User: Which surface does the binder cover? My target is an autotransporter-associated beta strand repeat-containing protein from Salmonella enterica, and my binder is a nanobody.

Target sequence: MVKSGDDALALSGANSYTGGTLISSGTLVATNVDALGSGDVTDNATLELNTGGTFDNAISGSGQVVKSGDKTLTLSGSNTYSGGTTISGGTLVATRYQRRYAGRQQR

Starting nanobody: QVQLVESGGGLVQAGGSLRLSCAASESLDSIDQMGWFRQAPGPEREFVATIIFDIDRTYYRNSVKGRFTISRDNAKNTVYLQMNNMKPEDTAVYYCAAKKLNIENPALTNKYWGQGTQVTVSS

Modelled complex:
């Protein structure tokens, strides 16, 4: 799945595609932890997670991740994205420190 | 099929305001998101603003943040774009768009367009 264009696109519900997700511009909003299927996420723009539960997909790329909504979200994937993390609502729990990759990649 | 009818376009002086309306032919409850795009002379329509109904969040092109506000009136099946402090570079045909997501295959998401309304900002 490829998200392009500067607009926002929301995906709700559980999706089963396996080919991964590329975010090349704008904002892709996931409102369910399974909204992006089972493949890796290459985030070169903005991935917004407006949901609770556990998000297992690995996130990479130069883009940012935004946690929104009031629920608690756990990131459990192997995450290497470099654009930083913004928490605009609720709680974000990570299994590993994410910000060290963002700082080192931006030097 | 969703029909979208824009209104409210016209001529405004720089620094002025306009409010665009987009009436949908069906309830906003049956639509996943609506937004505004614009096209000046050039190859592509430019994103302006989007509202995602189920999470009640709005998103804007950076150049219009703080000046434009998208909002909705569910009783009238209508989405608005309030445009304040307008600039000559805002001159374009503004299009309303609506999306009905195909949750099983997001690539098949249906996108519906209005006919467009001209907005002209004079200096």
């Amino acid at each position: 799945m490829v998200k392009s264009g500067d607009d926002a696109l929301a995906l709700s519900g559980a999706n089963s595609y396996t080919g991964g997700t590329l975010i090349s511009s704008g904002t892709l909003v996931a409102t369910n932890v399974d909204a992006l299927g089972s493949g890796d996420v290459t985030d070169n723009a903005t991935l917004e997670l407006n949901t609770g539960g556990t998000f297992d997909n690995a996130i990479s790329g130069s883009g940012q991740v935004v946690k929104s909504g009031d629920k608690t979200l756990t990131l459990s994937g192997s995450n290497t994205y470099s654009g930083g993390t913004t928490i605009s609502g609720g709680t974000l729990v990570a299994t590993r420190y994410q910000r060290r990759y963002a700082g080192r990649q931006q030097r | 099929q969703v029909q979208l009818v824009e209104s409210g376009g016209g001529l405004v002086q720089a620094g002025g305001s306009l409010r665009l309306s987009c009436a949908a032919s069906e309830s906003l409850d049956s639509i996943d998101q609506m937004g505004w795009f614009r096209q000046a002379p050039g190859p592509e329509r430019e994103f302006v603003a989007t509202i995602i109904f189920d999470i009640d969040r709005t998103y804007y092109r950076n150049s219009v943040k703080g000046r434009f506000t998208i909002s909705r009136d569910n009783a009238k099946n209508t989405v608005y774009l309030q445009m304040n402090n307008m600039k000559p570079e805002d001159t374009a045909v503004y299009y309303c768009a609506a999306k009905k997501l195909n949750i099983e295959n997001p690539a098949l998401t249906n996108k519906y367009w209005g006919q467009g309304t001209q907005v002209t900002v004079s200096s």

Model: The surface in question is a patch of short beta strands and adjoining loops, though the starting nanobody has no reliable placement on it. All structures and binding effects here are a model's estimates, not measurements. Numbering is sequential along each chain, with no antibody scheme.

User: Binder Ile55, in CDR2, has no defined contacts at the start. Any binding penalty from I55S?

Model: Yes, a predicted penalty. The mutant also lacks a settled position, so no contact explains it.

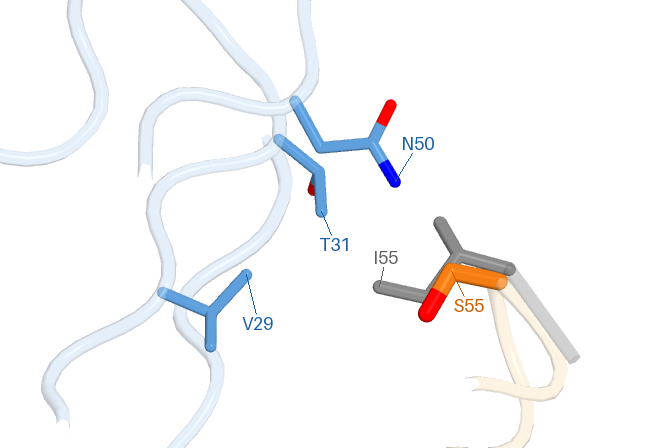
I55S near target Val29, Thr31 and Asn50, with the old side chain gray, the new one orange and target residues blue. Each close-up shows one of several predicted models, with close polar atoms joined by dashes; the text counts only contacts that most of the models share.

User: Does the I55R+Y59W+I103L mutant, changing CDR2 and CDR3 of the same unplaced binder, lose affinity?

Model: Yes, it is predicted to. Its placement stays uncertain, and no single substitution can be blamed.

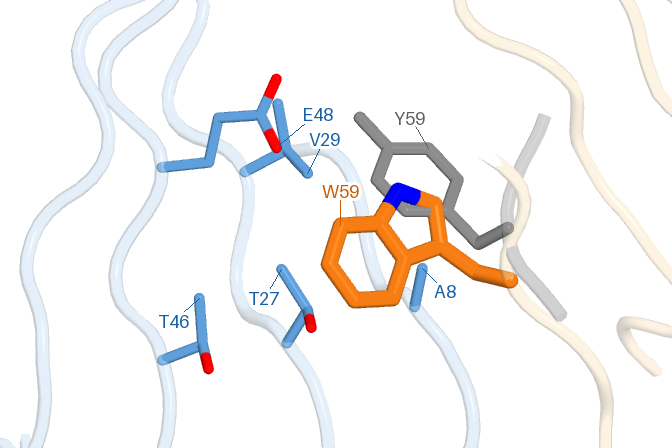
Y59W with target Ala8, Thr27, Val29, Thr46 and Glu48.

User: Before I put Y59N alone on the order sheet, does it hurt binding?

Model: Yes, modelled binding suffers. Neither version docks convincingly, so the reason is unclear. The start remains the working design.

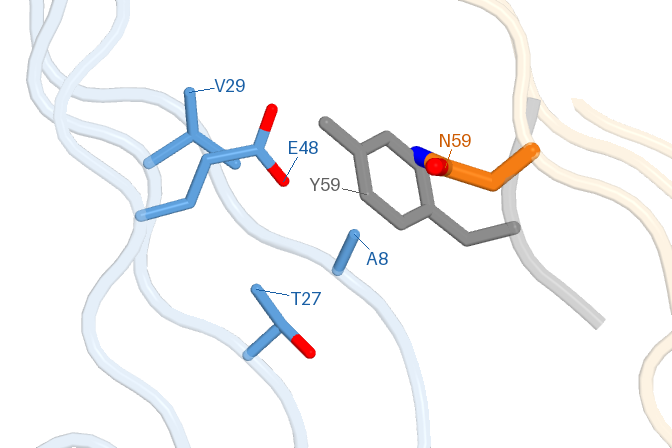
Y59N with target Ala8, Thr27, Val29 and Glu48.

User: Binder Lys99, in CDR3, likewise has no known partner. If the binder carried K99Y, would binding get stronger?

Model: Yes, much stronger in the prediction, and the binder now takes a definite position. Its Tyr99 hydrogen-bonds to target Asp7 and rests against target Leu9. The ring probably offers leucine a broader nonpolar surface than flexible lysine does. This becomes the working design.

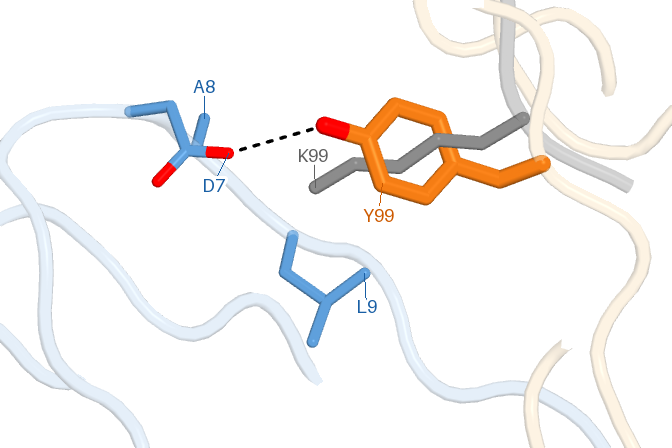
K99Y with target Asp7, Ala8 and Leu9.

User: Binder Leu101 leans on target Leu11, while binder Asp29 and Leu108 make no lasting contact. Does D29S+L101E+L108D bind more tightly than the working design?

Model: Yes, it is expected to. Binder Glu101 still meets target Leu11 and adds hydrogen bonds to target Ser12 and the backbone of Ser12 and Gly13. Binder Thr50 also reaches target Ala8. Glutamate plausibly suits this loop by pairing a nonpolar stem with a hydrogen-bonding tip. Binder Ser29 and Asp108 stay off the interface, but the credit cannot be divided, and all three carry forward.

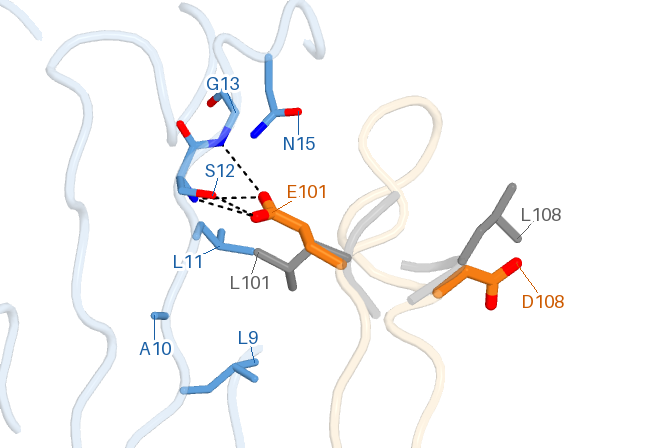
L101E+L108D, with target Leu9 through Gly13 and Asn15.

User: Binder Tyr99 touches target Asp7 and Leu9. Any binding penalty from Y99E?

Model: Yes, a large computed one, and the binder's position becomes uncertain. Glutamate removes the ring and would put negative charge near target Asp7, both likely costs.

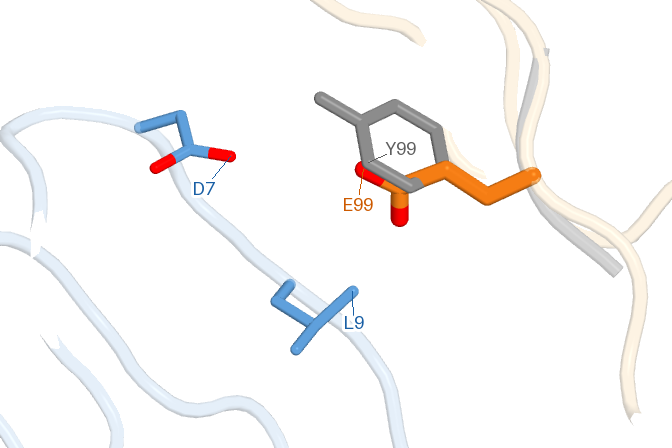
Y99E laid onto the earlier pose, with target Asp7 and Leu9.

User: Binder Gln33 hydrogen-bonds to the backbone of target Ala8 and Ala10, binder Arg57 forms a salt bridge with target Glu48, and binder Ile103 grazes target Asn15. Does Q33D+R57K+I103V lose affinity?

Model: Yes, predicted affinity falls sharply, with no dependable docking. Aspartate is shorter than glutamine and cannot donate hydrogen bonds to backbone carbonyls, which makes it a suspect, though it is not isolated here.

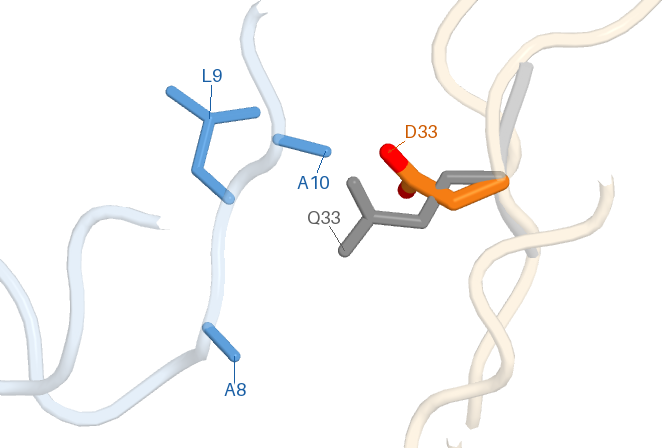
Q33D laid onto the earlier pose, with target Ala8, Leu9 and Ala10.

User: Binder Tyr59 lies against target Ala8, Val29 and Glu48, hydrogen-bonding to the last. Would ordering Y59V mean poorer binding?

Model: Yes, modelled binding suffers. Valine keeps only target Ala8, apparently being too short to span the patch. A new salt bridge from binder Lys111 to target Asp7 does not make up the difference.

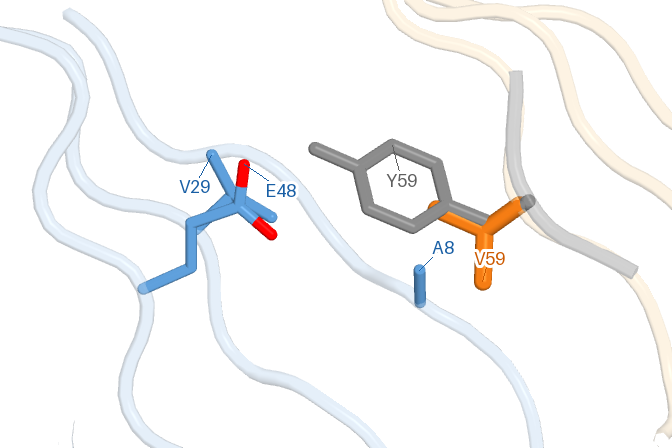
Y59V with target Ala8, Val29 and Glu48.

User: Binder Ile52 sits on target Ala10 and Val29. Would I52E strengthen binding?

Model: No, it is expected to weaken greatly, leaving no clear binding position. Burying a carboxylate against two nonpolar side chains probably sheds its water with nothing in return.

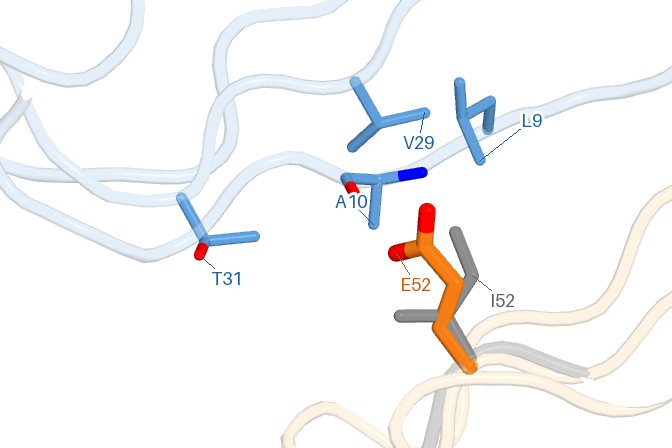
I52E laid onto the earlier pose, with target Leu9, Ala10, Val29 and Thr31.

User: Binder Ile55 contacts target Thr31 and Asn50. Binder Pro106 meets target Met1, Leu11, Asn15 and Tyr17, and binder Lys111 brushes target Asp7. Does I55F+P106V+K111N bind more tightly than the working design?

Model: No, predicted binding is far weaker, and the placement is unreliable. Phenylalanine may crowd its site, or losing proline may loosen CDR3, but the effects are inseparable.

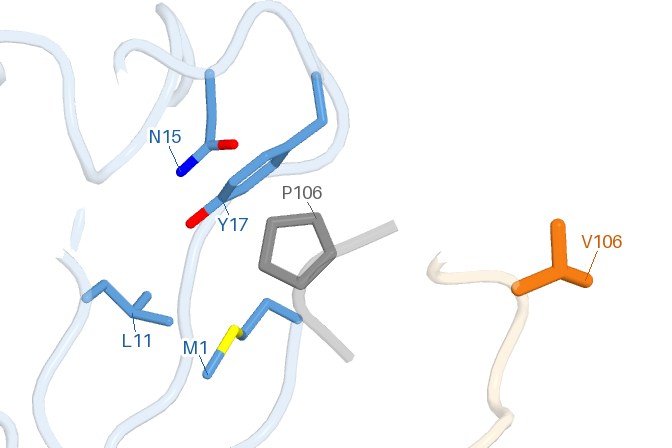
P106V laid onto the earlier pose, with target Met1, Leu11, Asn15 and Tyr17.

User: Binder Ile103 only skims target Asn15. Any binding penalty from I103D?

Model: None; it's a large predicted bonus, and this becomes the working design. Asp103 itself has no persistent target contact, but its neighbors adjust. Binder Glu101 now nestles against target Ser12, and the backbone of binder Ala107 hydrogen-bonds to target Asn15. Binder Pro106 trades target Leu11 and Tyr17 for Gly13. A water-friendly side chain may let the loop settle better, though that explanation is indirect.

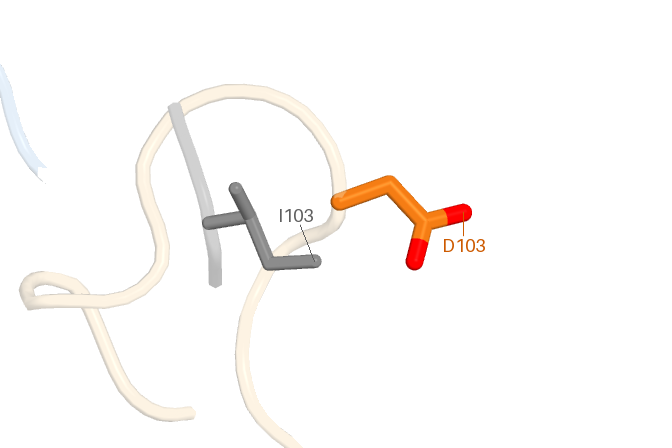
I103D, with the old binder laid onto the new pose and no target residue close enough to draw.

User: Binder Arg57 and Tyr59 both engage target Glu48, with Tyr59 also covering target Ala8 and Val29. Binder Glu101 holds the target's Leu11 to Gly13 stretch. Does R57K+Y59R+E101L lose affinity?

Model: Yes, heavily in the model, which can no longer place the binder securely. Leucine cannot make glutamate's side-chain hydrogen bonds, and arginine brings charge to a partly nonpolar patch. Either could contribute, as could the lysine.

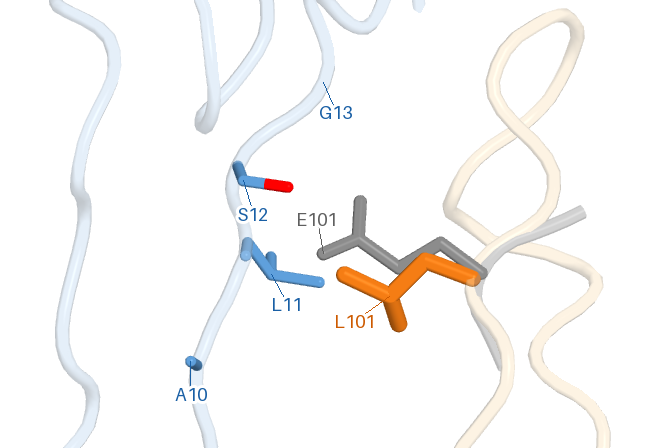
E101L laid onto the earlier pose, with target Ala10, Leu11, Ser12 and Gly13.

User: Binder Asp54 lightly touches target Ser12 and Thr31, near the binder's Arg57 and Tyr59 bonds to target Glu48. Before I order D54N+R57L+Y59F, does it hurt binding?

Model: No, it's essentially neutral in the prediction. Both polar links to target Glu48 go, as does binder Thr50's contact with target Ala8. Binder Leu57 just brushes target Glu48, Asn50 and Ser68. However, binder Phe59 covers target Ala8, Thr27 and Val29, and binder Asn54 hydrogen-bonds to target Thr31. The Glu48 links thus seem dispensable or compensated. The working design stays.

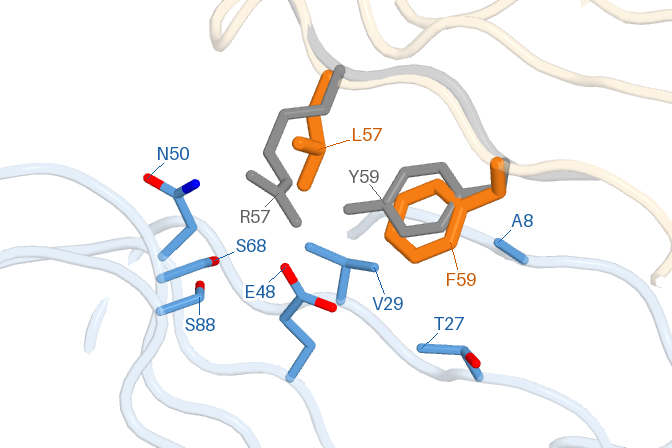
Y59F+R57L with target Ala8, Thr27, Val29, Glu48, Asn50, Ser68 and Ser88.

User: Binder Asp103 has no regular partner on the target. Would binding get stronger with D103K?

Model: No, it is computed to weaken, although the lysine reaches target Gly13. Contacts don't explain this; the loop may prefer a short, acidic side chain here.

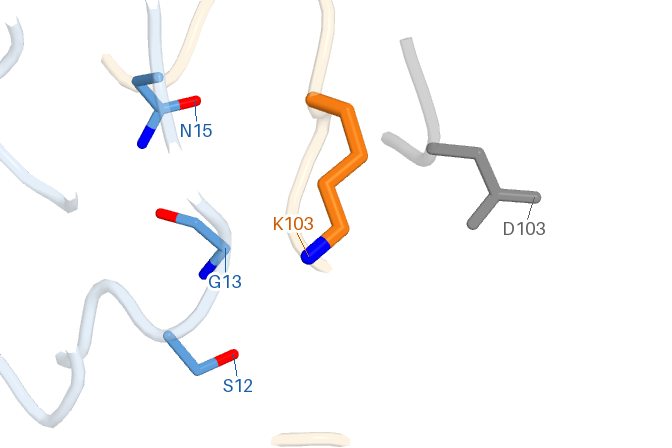
D103K, with the old binder laid onto the new pose, near target Ser12, Gly13 and Asn15.

User: Binder Ile52 covers target Ala10 and Val29, binder Tyr59 spans target Ala8, Val29 and Glu48, and binder Pro106 meets target Gly13 and Asn15. Does I52M+Y59L+P106R bind more tightly than the working design?

Model: No, modelled binding is far weaker. Binder Met52 keeps the old contacts and adds target Ala8, but binder Leu59 retains only Ala8, which binder Thr50 loses. Binder Arg106 hardly reaches target Asn15. Reduced coverage at 59 and 106 is a plausible cause, with neither isolated.

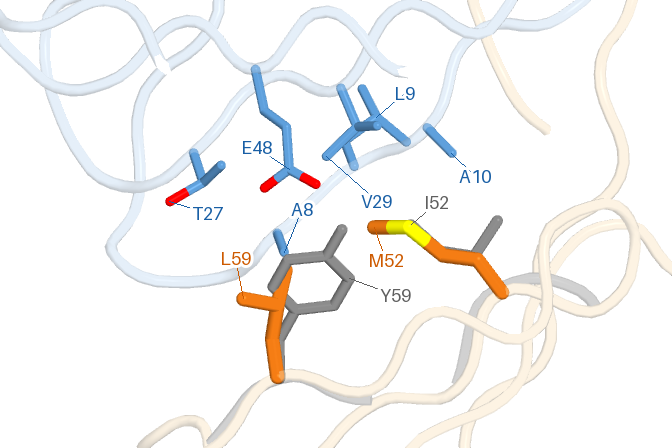
I52M+Y59L with target Ala8, Leu9, Ala10, Thr27, Val29 and Glu48.

User: Binder Arg57 pairs with target Glu48, binder Tyr99 rests on target Leu9, and binder Pro106 touches target Gly13 and Asn15. Any binding penalty from R57P+Y99K+P106I?

Model: Yes, a large predicted penalty, and the binder shifts. Its Lys99 still meets target Leu9, but its Pro57 only grazes target Asn50 and its Ile106 loses steady contact. Binder Asn102 takes over from Glu101 at target Leu11 and the Ser12 backbone, while binder Gln33 gains target Leu9 and binder Thr50 loses target Ala8. Moving prolines in and out of the loops may reshape them, and the ring at 99 is gone too.

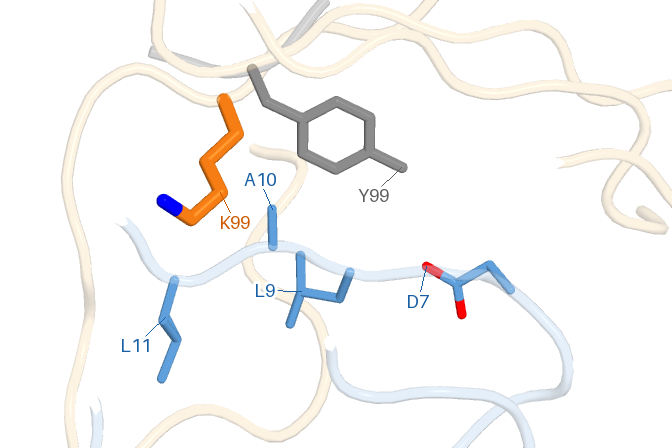
Y99K with target Asp7, Leu9, Ala10 and Leu11.

User: Which design comes out best overall?

Model: The one carrying D29S+K99Y+L101E+I103D+L108D, with a confidently modelled interface and far better predicted binding than the start.

Final sequence: QVQLVESGGGLVQAGGSLRLSCAASESLSSIDQMGWFRQAPGPEREFVATIIFDIDRTYYRNSVKGRFTISRDNAKNTVYLQMNNMKPEDTAVYYCAAYKENDENPADTNKYWGQGTQVTVSS

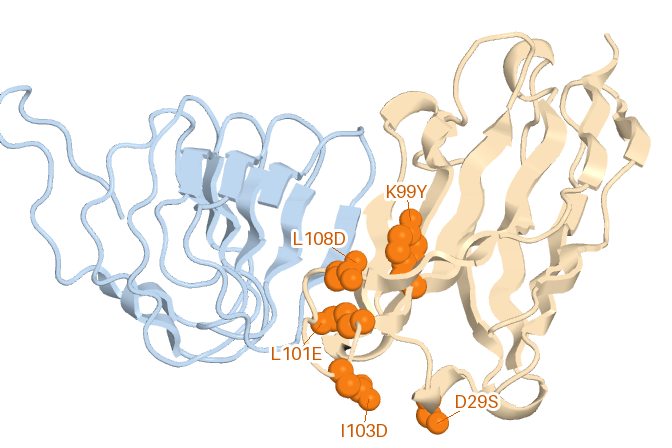
The whole final complex, target pale blue and binder pale orange, with side chains that differ from the start as orange spheres.

User: What does this target want from a binder?

Model: The predictions favor nonpolar cover over its strands: tyrosine at binder 99 on target Leu9, a hydrophobic residue at binder 52 on target Ala10 and Val29, and tyrosine, or perhaps phenylalanine, at binder 59 over target Ala8 and Val29. Binder Ile55 covers target Thr31 and Asn50, and the framework's Phe37 and Phe47 meet target Asp7.

Exposed target backbone appears to suit hydrogen-bonding side chains, with binder Gln33 at target Ala8 and Ala10, and binder Glu101 at target Ser12 and Gly13. The predictions also favor aspartate at binder 103 and, less certainly, keeping binder Pro106, which with Ala107 meets the target's Asn15 loop. Binder Arg57's salt bridge looks negotiable.

They argue against glutamate at binder 52 or 99, small side chains at 59, and lysine in place of aspartate at 103.